# Designing a nanobody against 2-C-methyl-D-erythritol 2,4-cyclodiphosphate synthase

The starting design is a 124-residue nanobody that sits across a patch of helix and loop on 2-C-methyl-D-erythritol 2,4-cyclodiphosphate synthase from Spirochaetota. All structures and binding changes here are computed, not measured.

Target: MYTGLGYDIHKLVRNRKFILGNIEIPYSKGFLAHSDGDVLIHALIDALLGAGGFGDIGSYFPDNDPAYKGIDSSLLLQKTMTMLTNEKYQLINIDATIICQKPKIGTYKDIIKEKLSQLTGLPKERISIKGKTKECMDSAGKGKAVEVFCAVLIKRGE

Starting design: QVQLVESGGGLVQAGGSLRLSCAASRRGVLFVIVAWFRQAPGKEREFVAKIYLNGKTTTYGDSVKGRFTISRDNAEYLVYLQMDSLKPEDTAVYYCAAVDRSSESNSESVFDYWGQGTQVTVSS

Numbering is sequential along each chain. In the binder's CDR1, L30 rests against target Q78 and makes a backbone hydrogen bond to target K79. In CDR2, Y52 meets target A67, and L53 meets target I71 and K79. N54 hydrogen-bonds to the target backbone at P66, A67 and K69, and T57 does so at P66. In CDR3, D100 forms a salt bridge with target K79, and S102 hydrogen-bonds to target D65. Framework residues N74 and Y77 reach target L75 and Q78, respectively.

1. What happens with G28A, L30I, V32L and S102R? G28 grazes target Q78, L30 holds target Q78 and K79, V32 skims target A67, Y68 and K79, and S102 bonds to target D65. The variant ranks far worse, with no reliable placement. Added bulk may crowd the interface.

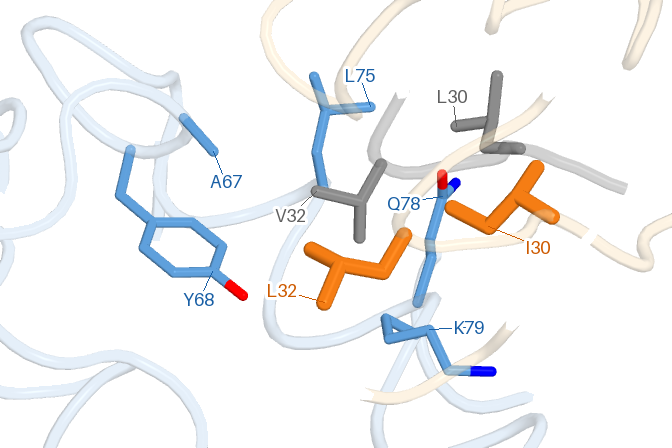
L30I and V32L near target A67, Q78 and K79, with old side chains gray, new ones orange and target residues blue. Throughout, dashed lines are the polar contacts of just the one model drawn; the text counts only contacts that most of the models share.

2. How do V32Y, L53H and N54Q fare? V32 lies near target A67, L53 against target I71, and N54 along the target backbone. Binding is predicted to weaken greatly, and the pose is uncertain. Glutamine may be too long for asparagine's hydrogen bonds.

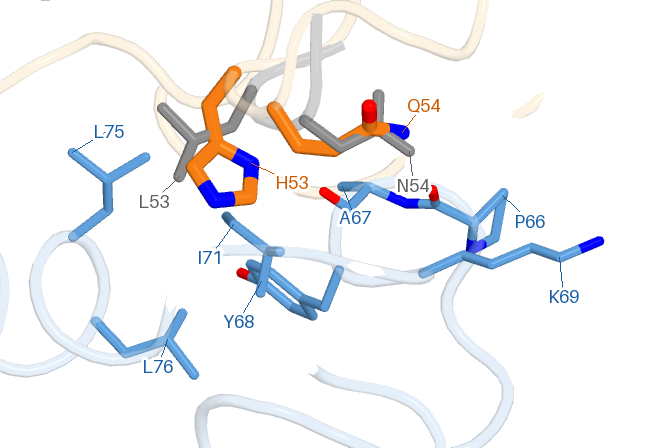
N54Q and L53H, overlaid on the earlier pose, near target P66, A67 and I71.

3. What about G28N, L53M and S102D, at positions facing target Q78, I71 and D65, respectively? This is expected to be a much weaker binder, and its contacts cannot be trusted. Aspartate beside target D65 plausibly brings like charges together.

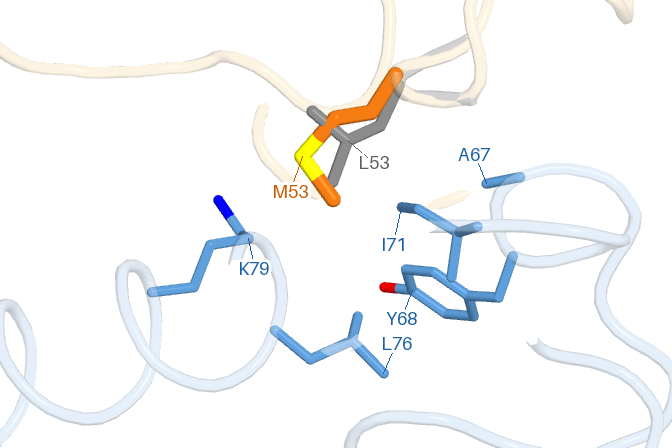
L53M, overlaid on the earlier pose, near target I71 and K79.

4. What follows from L53V, N54D and S102V? L53 and N54 share target I71, while S102 bonds to target D65. The design ranks worse and has no dependable pose. Valine cannot make serine's side-chain hydrogen bond, and aspartate lacks asparagine's donor group, so lost bonds may contribute.

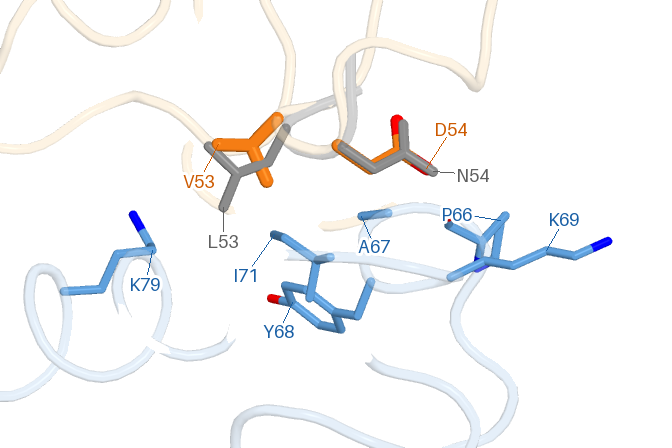
L53V and N54D, overlaid on the earlier pose, near target P66, K69 and I71.

5. Where do V32T, Y52R, K56D and S102G lead? V32 and Y52 face target A67, K56 brushes target G70, and S102 reaches target D65. They are predicted to diminish binding sharply. With the placement unresolved, contacts offer no explanation.

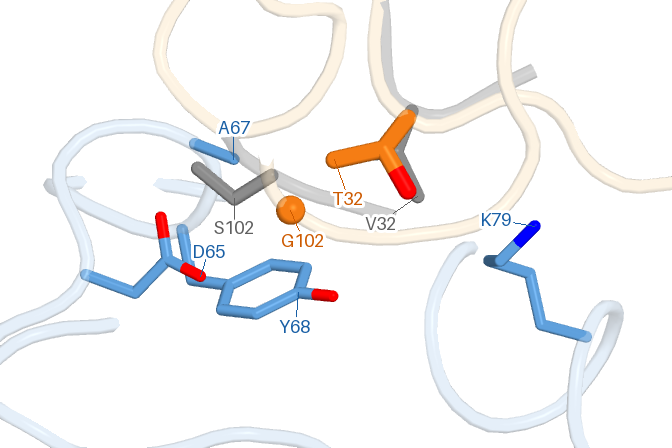
V32T and S102G, overlaid on the earlier pose, near target D65 and A67.

6. What do R27Y, L30F, I33A and K56I do? R27 and I33 have no lasting target contact, L30 leans on target Q78, and K56 brushes target G70. The variant ranks better and becomes the working design, with all four replacements. F30 keeps leucine's contacts and adds target L75, I56 grazes target K69, and Y27 and A33 find no steady partner. The ring may cover more nonpolar surface, though its effect is not isolated.

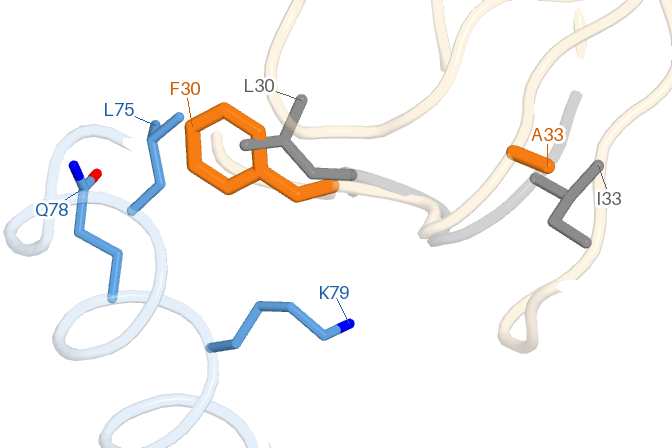
L30F and I33A, with target L75, Q78 and K79.

7. And V29F, V34M and Y52L? Of the old residues, only Y52 steadily touches the target, at P66 and A67. The set is predicted to boost binding greatly and joins the working design. L52 keeps both contacts, while F29 and M34 make no lasting ones. Elsewhere, Y27 gains target T82 and N86, F30 trades target L75 for T82, and T57 loses its hydrogen bond. The nanobody seems to settle differently, bringing CDR1 further along the helix, but no single replacement can take the credit.

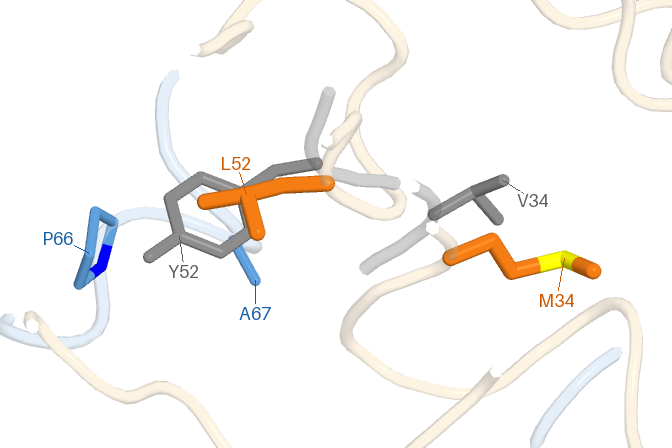
Y52L and V34M, with target P66 and A67.

8. How does the design take Y27I, F31S, V32R and L53M? Y27 covers target T82 and N86, F31 skims target K79, V32 meets target A67, and L53 meets target I71. It is predicted to bind far worse, with no clear pose. Arginine may fit poorly against the target's small, nonpolar A67.

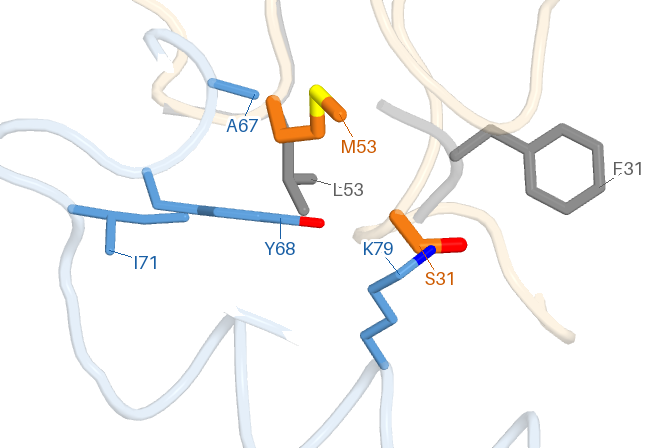
L53M and F31S, overlaid on the earlier pose, near target I71 and K79.

9. What comes of Y27F, L52R, N54L and S102G? The old residues engage the target's T82, P66, backbone and D65, in that order. The result ranks far worse and cannot be placed reliably. Losing the hydrogen-bonding side chains of N54 and S102 is one likely cost.

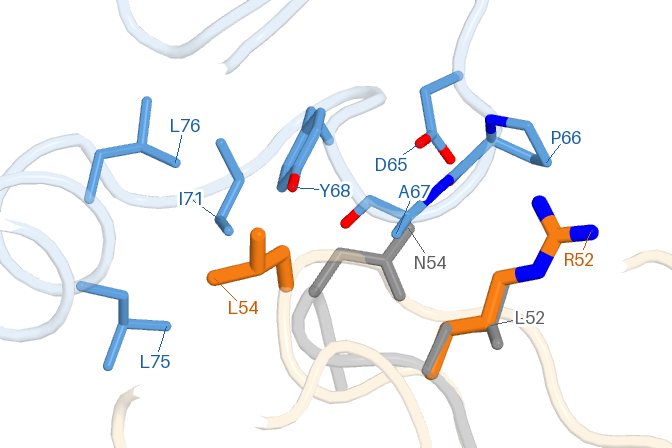
N54L and L52R, overlaid on the earlier pose, near target P66, A67 and I71.

10. What if CDR1 receives R26E, Y27N and F30L? All three old residues touch target T82, R26 only faintly. Predicted binding weakens greatly. E26 and N27 have no steady contact, L30 misses target T82, and V32 loses target A67, although binder Y77 regains its bond to target Q78. The smaller side chains at 27 and 30 probably cannot span the helix as the rings do.

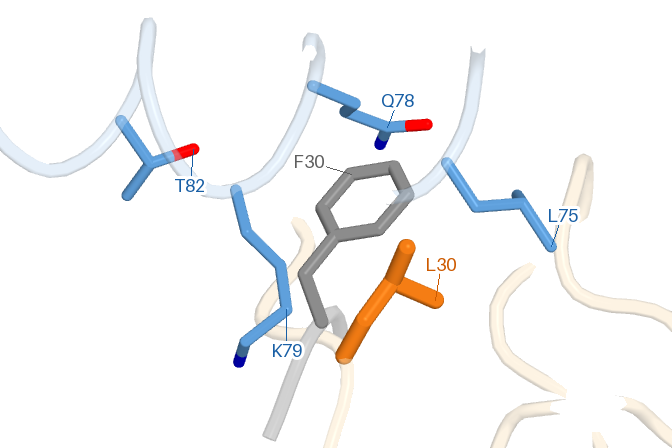
F30L near target Q78, K79 and T82.

11. How about Y27L, L53T and T57R? Y27 lies on target T82 and N86, L53 on target I71, and T57 just reaches target P66. A much weaker binder is expected, and its orientation is uncertain. Threonine may be too short and polar to partner target I71.

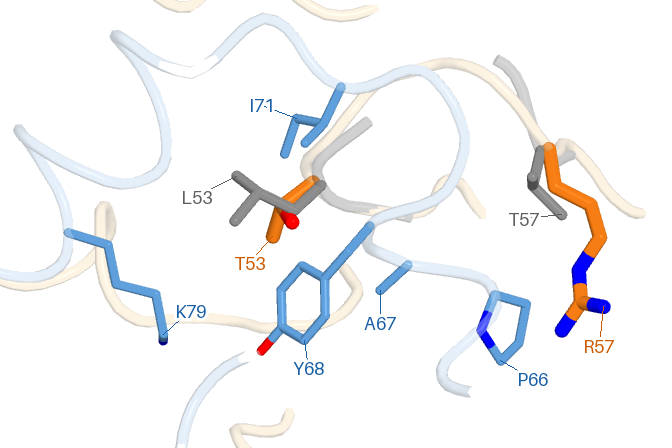
L53T and T57R, overlaid on the earlier pose, near target P66 and I71.

12. What is the effect of Y27F, F31L and N54S? Y27 meets target T82 and N86, F31 grazes target K79, and N54 bonds to the target backbone. The variant ranks far worse, without a trustworthy pose. Serine may be too short to reproduce asparagine's network.

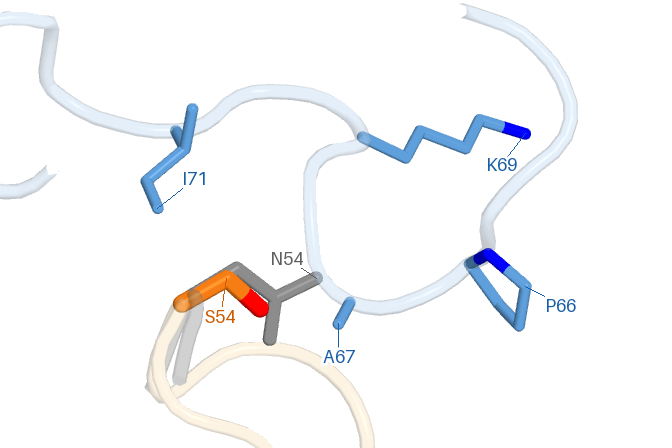
N54S, overlaid on the earlier pose, near target P66, A67 and K69.

13. Which way do Y27F, V32T, I56T and T57D move things? Y27 covers target T82 and N86, V32 meets target A67, I56 skims target K69 and G70, and T57 skims target P66. They are predicted to diminish binding. Yet F27 keeps both partners, T32 adds target Y68, D57 still grazes target P66, and T56 loses only faint contacts. The contacts do not explain the drop.

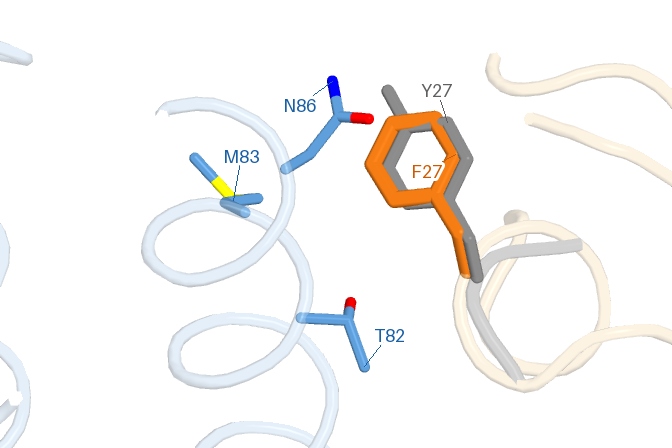
Y27F near target T82, M83 and N86.

14. What do F30Y, L53Y and I56M bring? F30 lies over target Q78, K79 and T82, L53 meets target I71, and I56 brushes target K69 and G70. The design is predicted to bind far worse, and no firm placement emerges. Either tyrosine may demand more room than the interface offers.

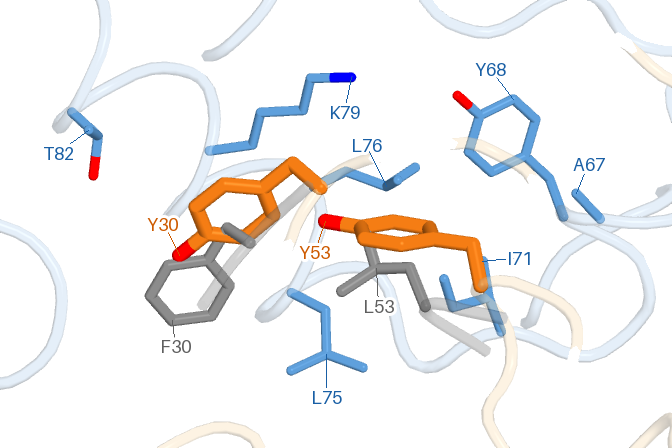
F30Y and L53Y near target I71, K79 and T82.

15. And R26F, Y27F, F30W and T57G? R26 grazes target T82, Y27 and F30 rest on it, and T57 grazes target P66. This ranks far worse. W30 adds target L75 and a hydrogen bond to target T82, and F26 settles against T82 too, while F27 loses target N86 and G57 has no steady contact. These shifts hardly explain so large a fall: extra contacts need not improve a prediction.

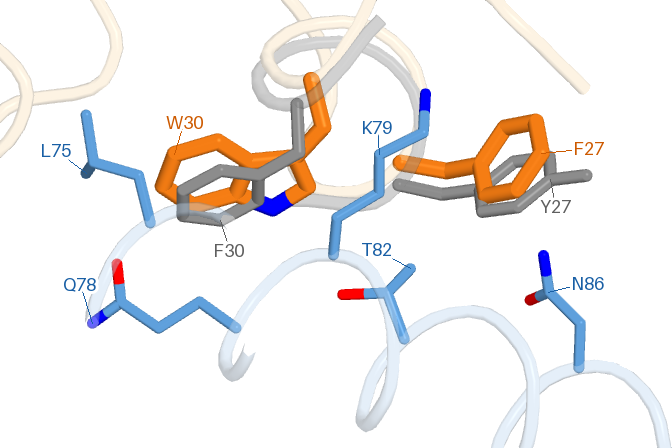
F30W and Y27F near target L75, T82 and N86.

16. How do F30Y, L52I, L53F and S102G turn out? F30 spans target Q78, K79 and T82, L52 meets target P66 and A67, L53 meets target I71, and S102 bonds to target D65. They are predicted to weaken binding severely, leaving the pose in doubt. Crowding and a lost hydrogen bond are possible causes.

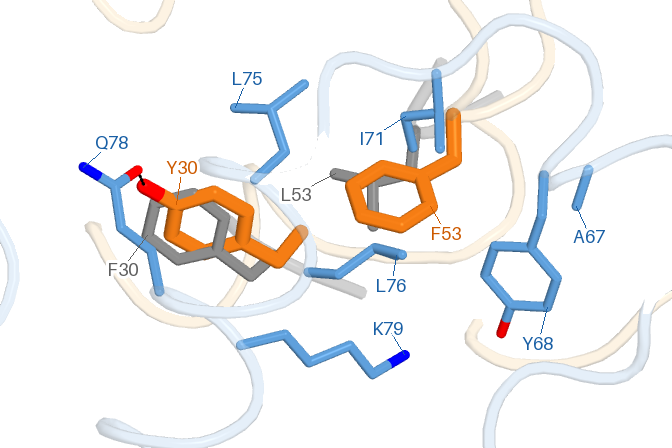
F30Y and L53F near target I71, Q78 and K79.

17. What happens with Y27R, F29I and L52Y? Y27 covers target T82 and N86, F29 has no steady partner, and L52 meets target P66 and A67. A far weaker binder is expected. Y52 keeps leucine's contacts, R27 and I29 have no lasting ones, and V32 loses target A67. F30 returns from target T82 to L75, and T57 regains its bond. This largely undoes the shifts of trial 7, suggesting that these positions help set how the nanobody sits.

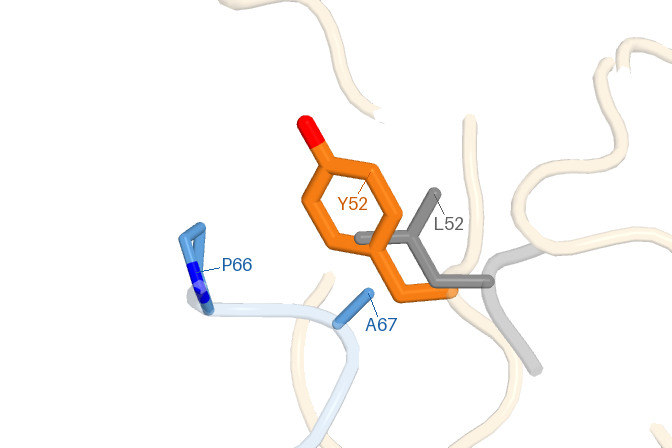
L52Y near target P66 and A67.

18. What about V32A, L52V, L53I and S102N? V32 and L52 share target A67, L52 also meets target P66, L53 meets target I71, and S102 bonds to target D65. The variant ranks far worse. I53 adds target A67 and Y68, but V52 loses target P66, and A32 and N102 only graze their partners. Looser packing and the missing hydrogen bond probably outweigh the additions.

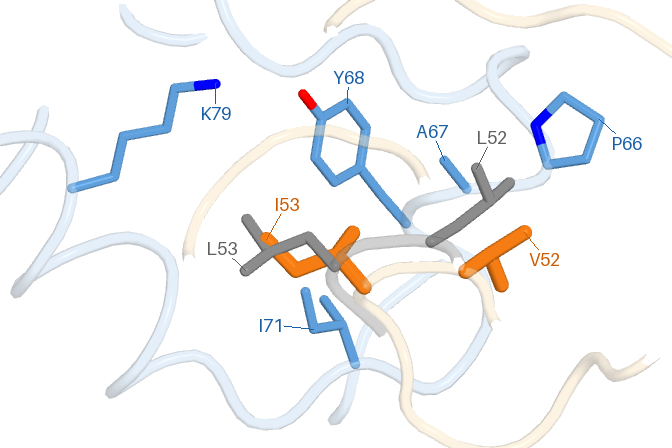
L53I and L52V near target P66, A67, Y68 and I71.

The best design overall is the working design from trial 7. It carries R27Y, V29F, L30F, I33A, V34M, Y52L and K56I, has a confidently modelled interface, and is predicted to bind far better than the start.

Final design: QVQLVESGGGLVQAGGSLRLSCAASRYGFFFVAMAWFRQAPGKEREFVAKILLNGITTTYGDSVKGRFTISRDNAEYLVYLQMDSLKPEDTAVYYCAAVDRSSESNSESVFDYWGQGTQVTVSS

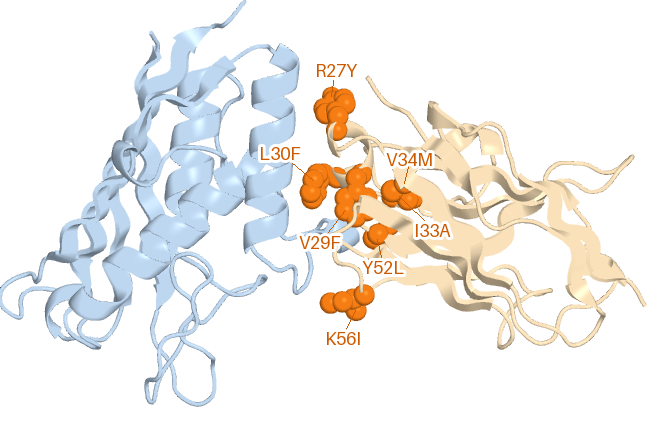
The final complex, with the target pale blue, the binder pale orange and side chains that differ from the start as orange spheres.

What, then, does this target want? Since replacements always come in groups, each preference is an inference. Along the target helix bearing Q78, K79, T82 and N86, the predictions favor aromatic rings, namely binder Y27 and F30. Over target P66, A67 and I71, they favor moderate aliphatic side chains: binder V32, L52 and L53. The binder's polar anchors are N54 for the target backbone, S102 for target D65, and D100, never varied, for target K79. Binder F29, A33 and M34 may help indirectly by shaping the loop. The predictions disfavor combinations that remove the rings at binder positions 27 and 30, enlarge F30, put arginine opposite target A67, or replace L53, N54 or S102, even with close chemical relatives.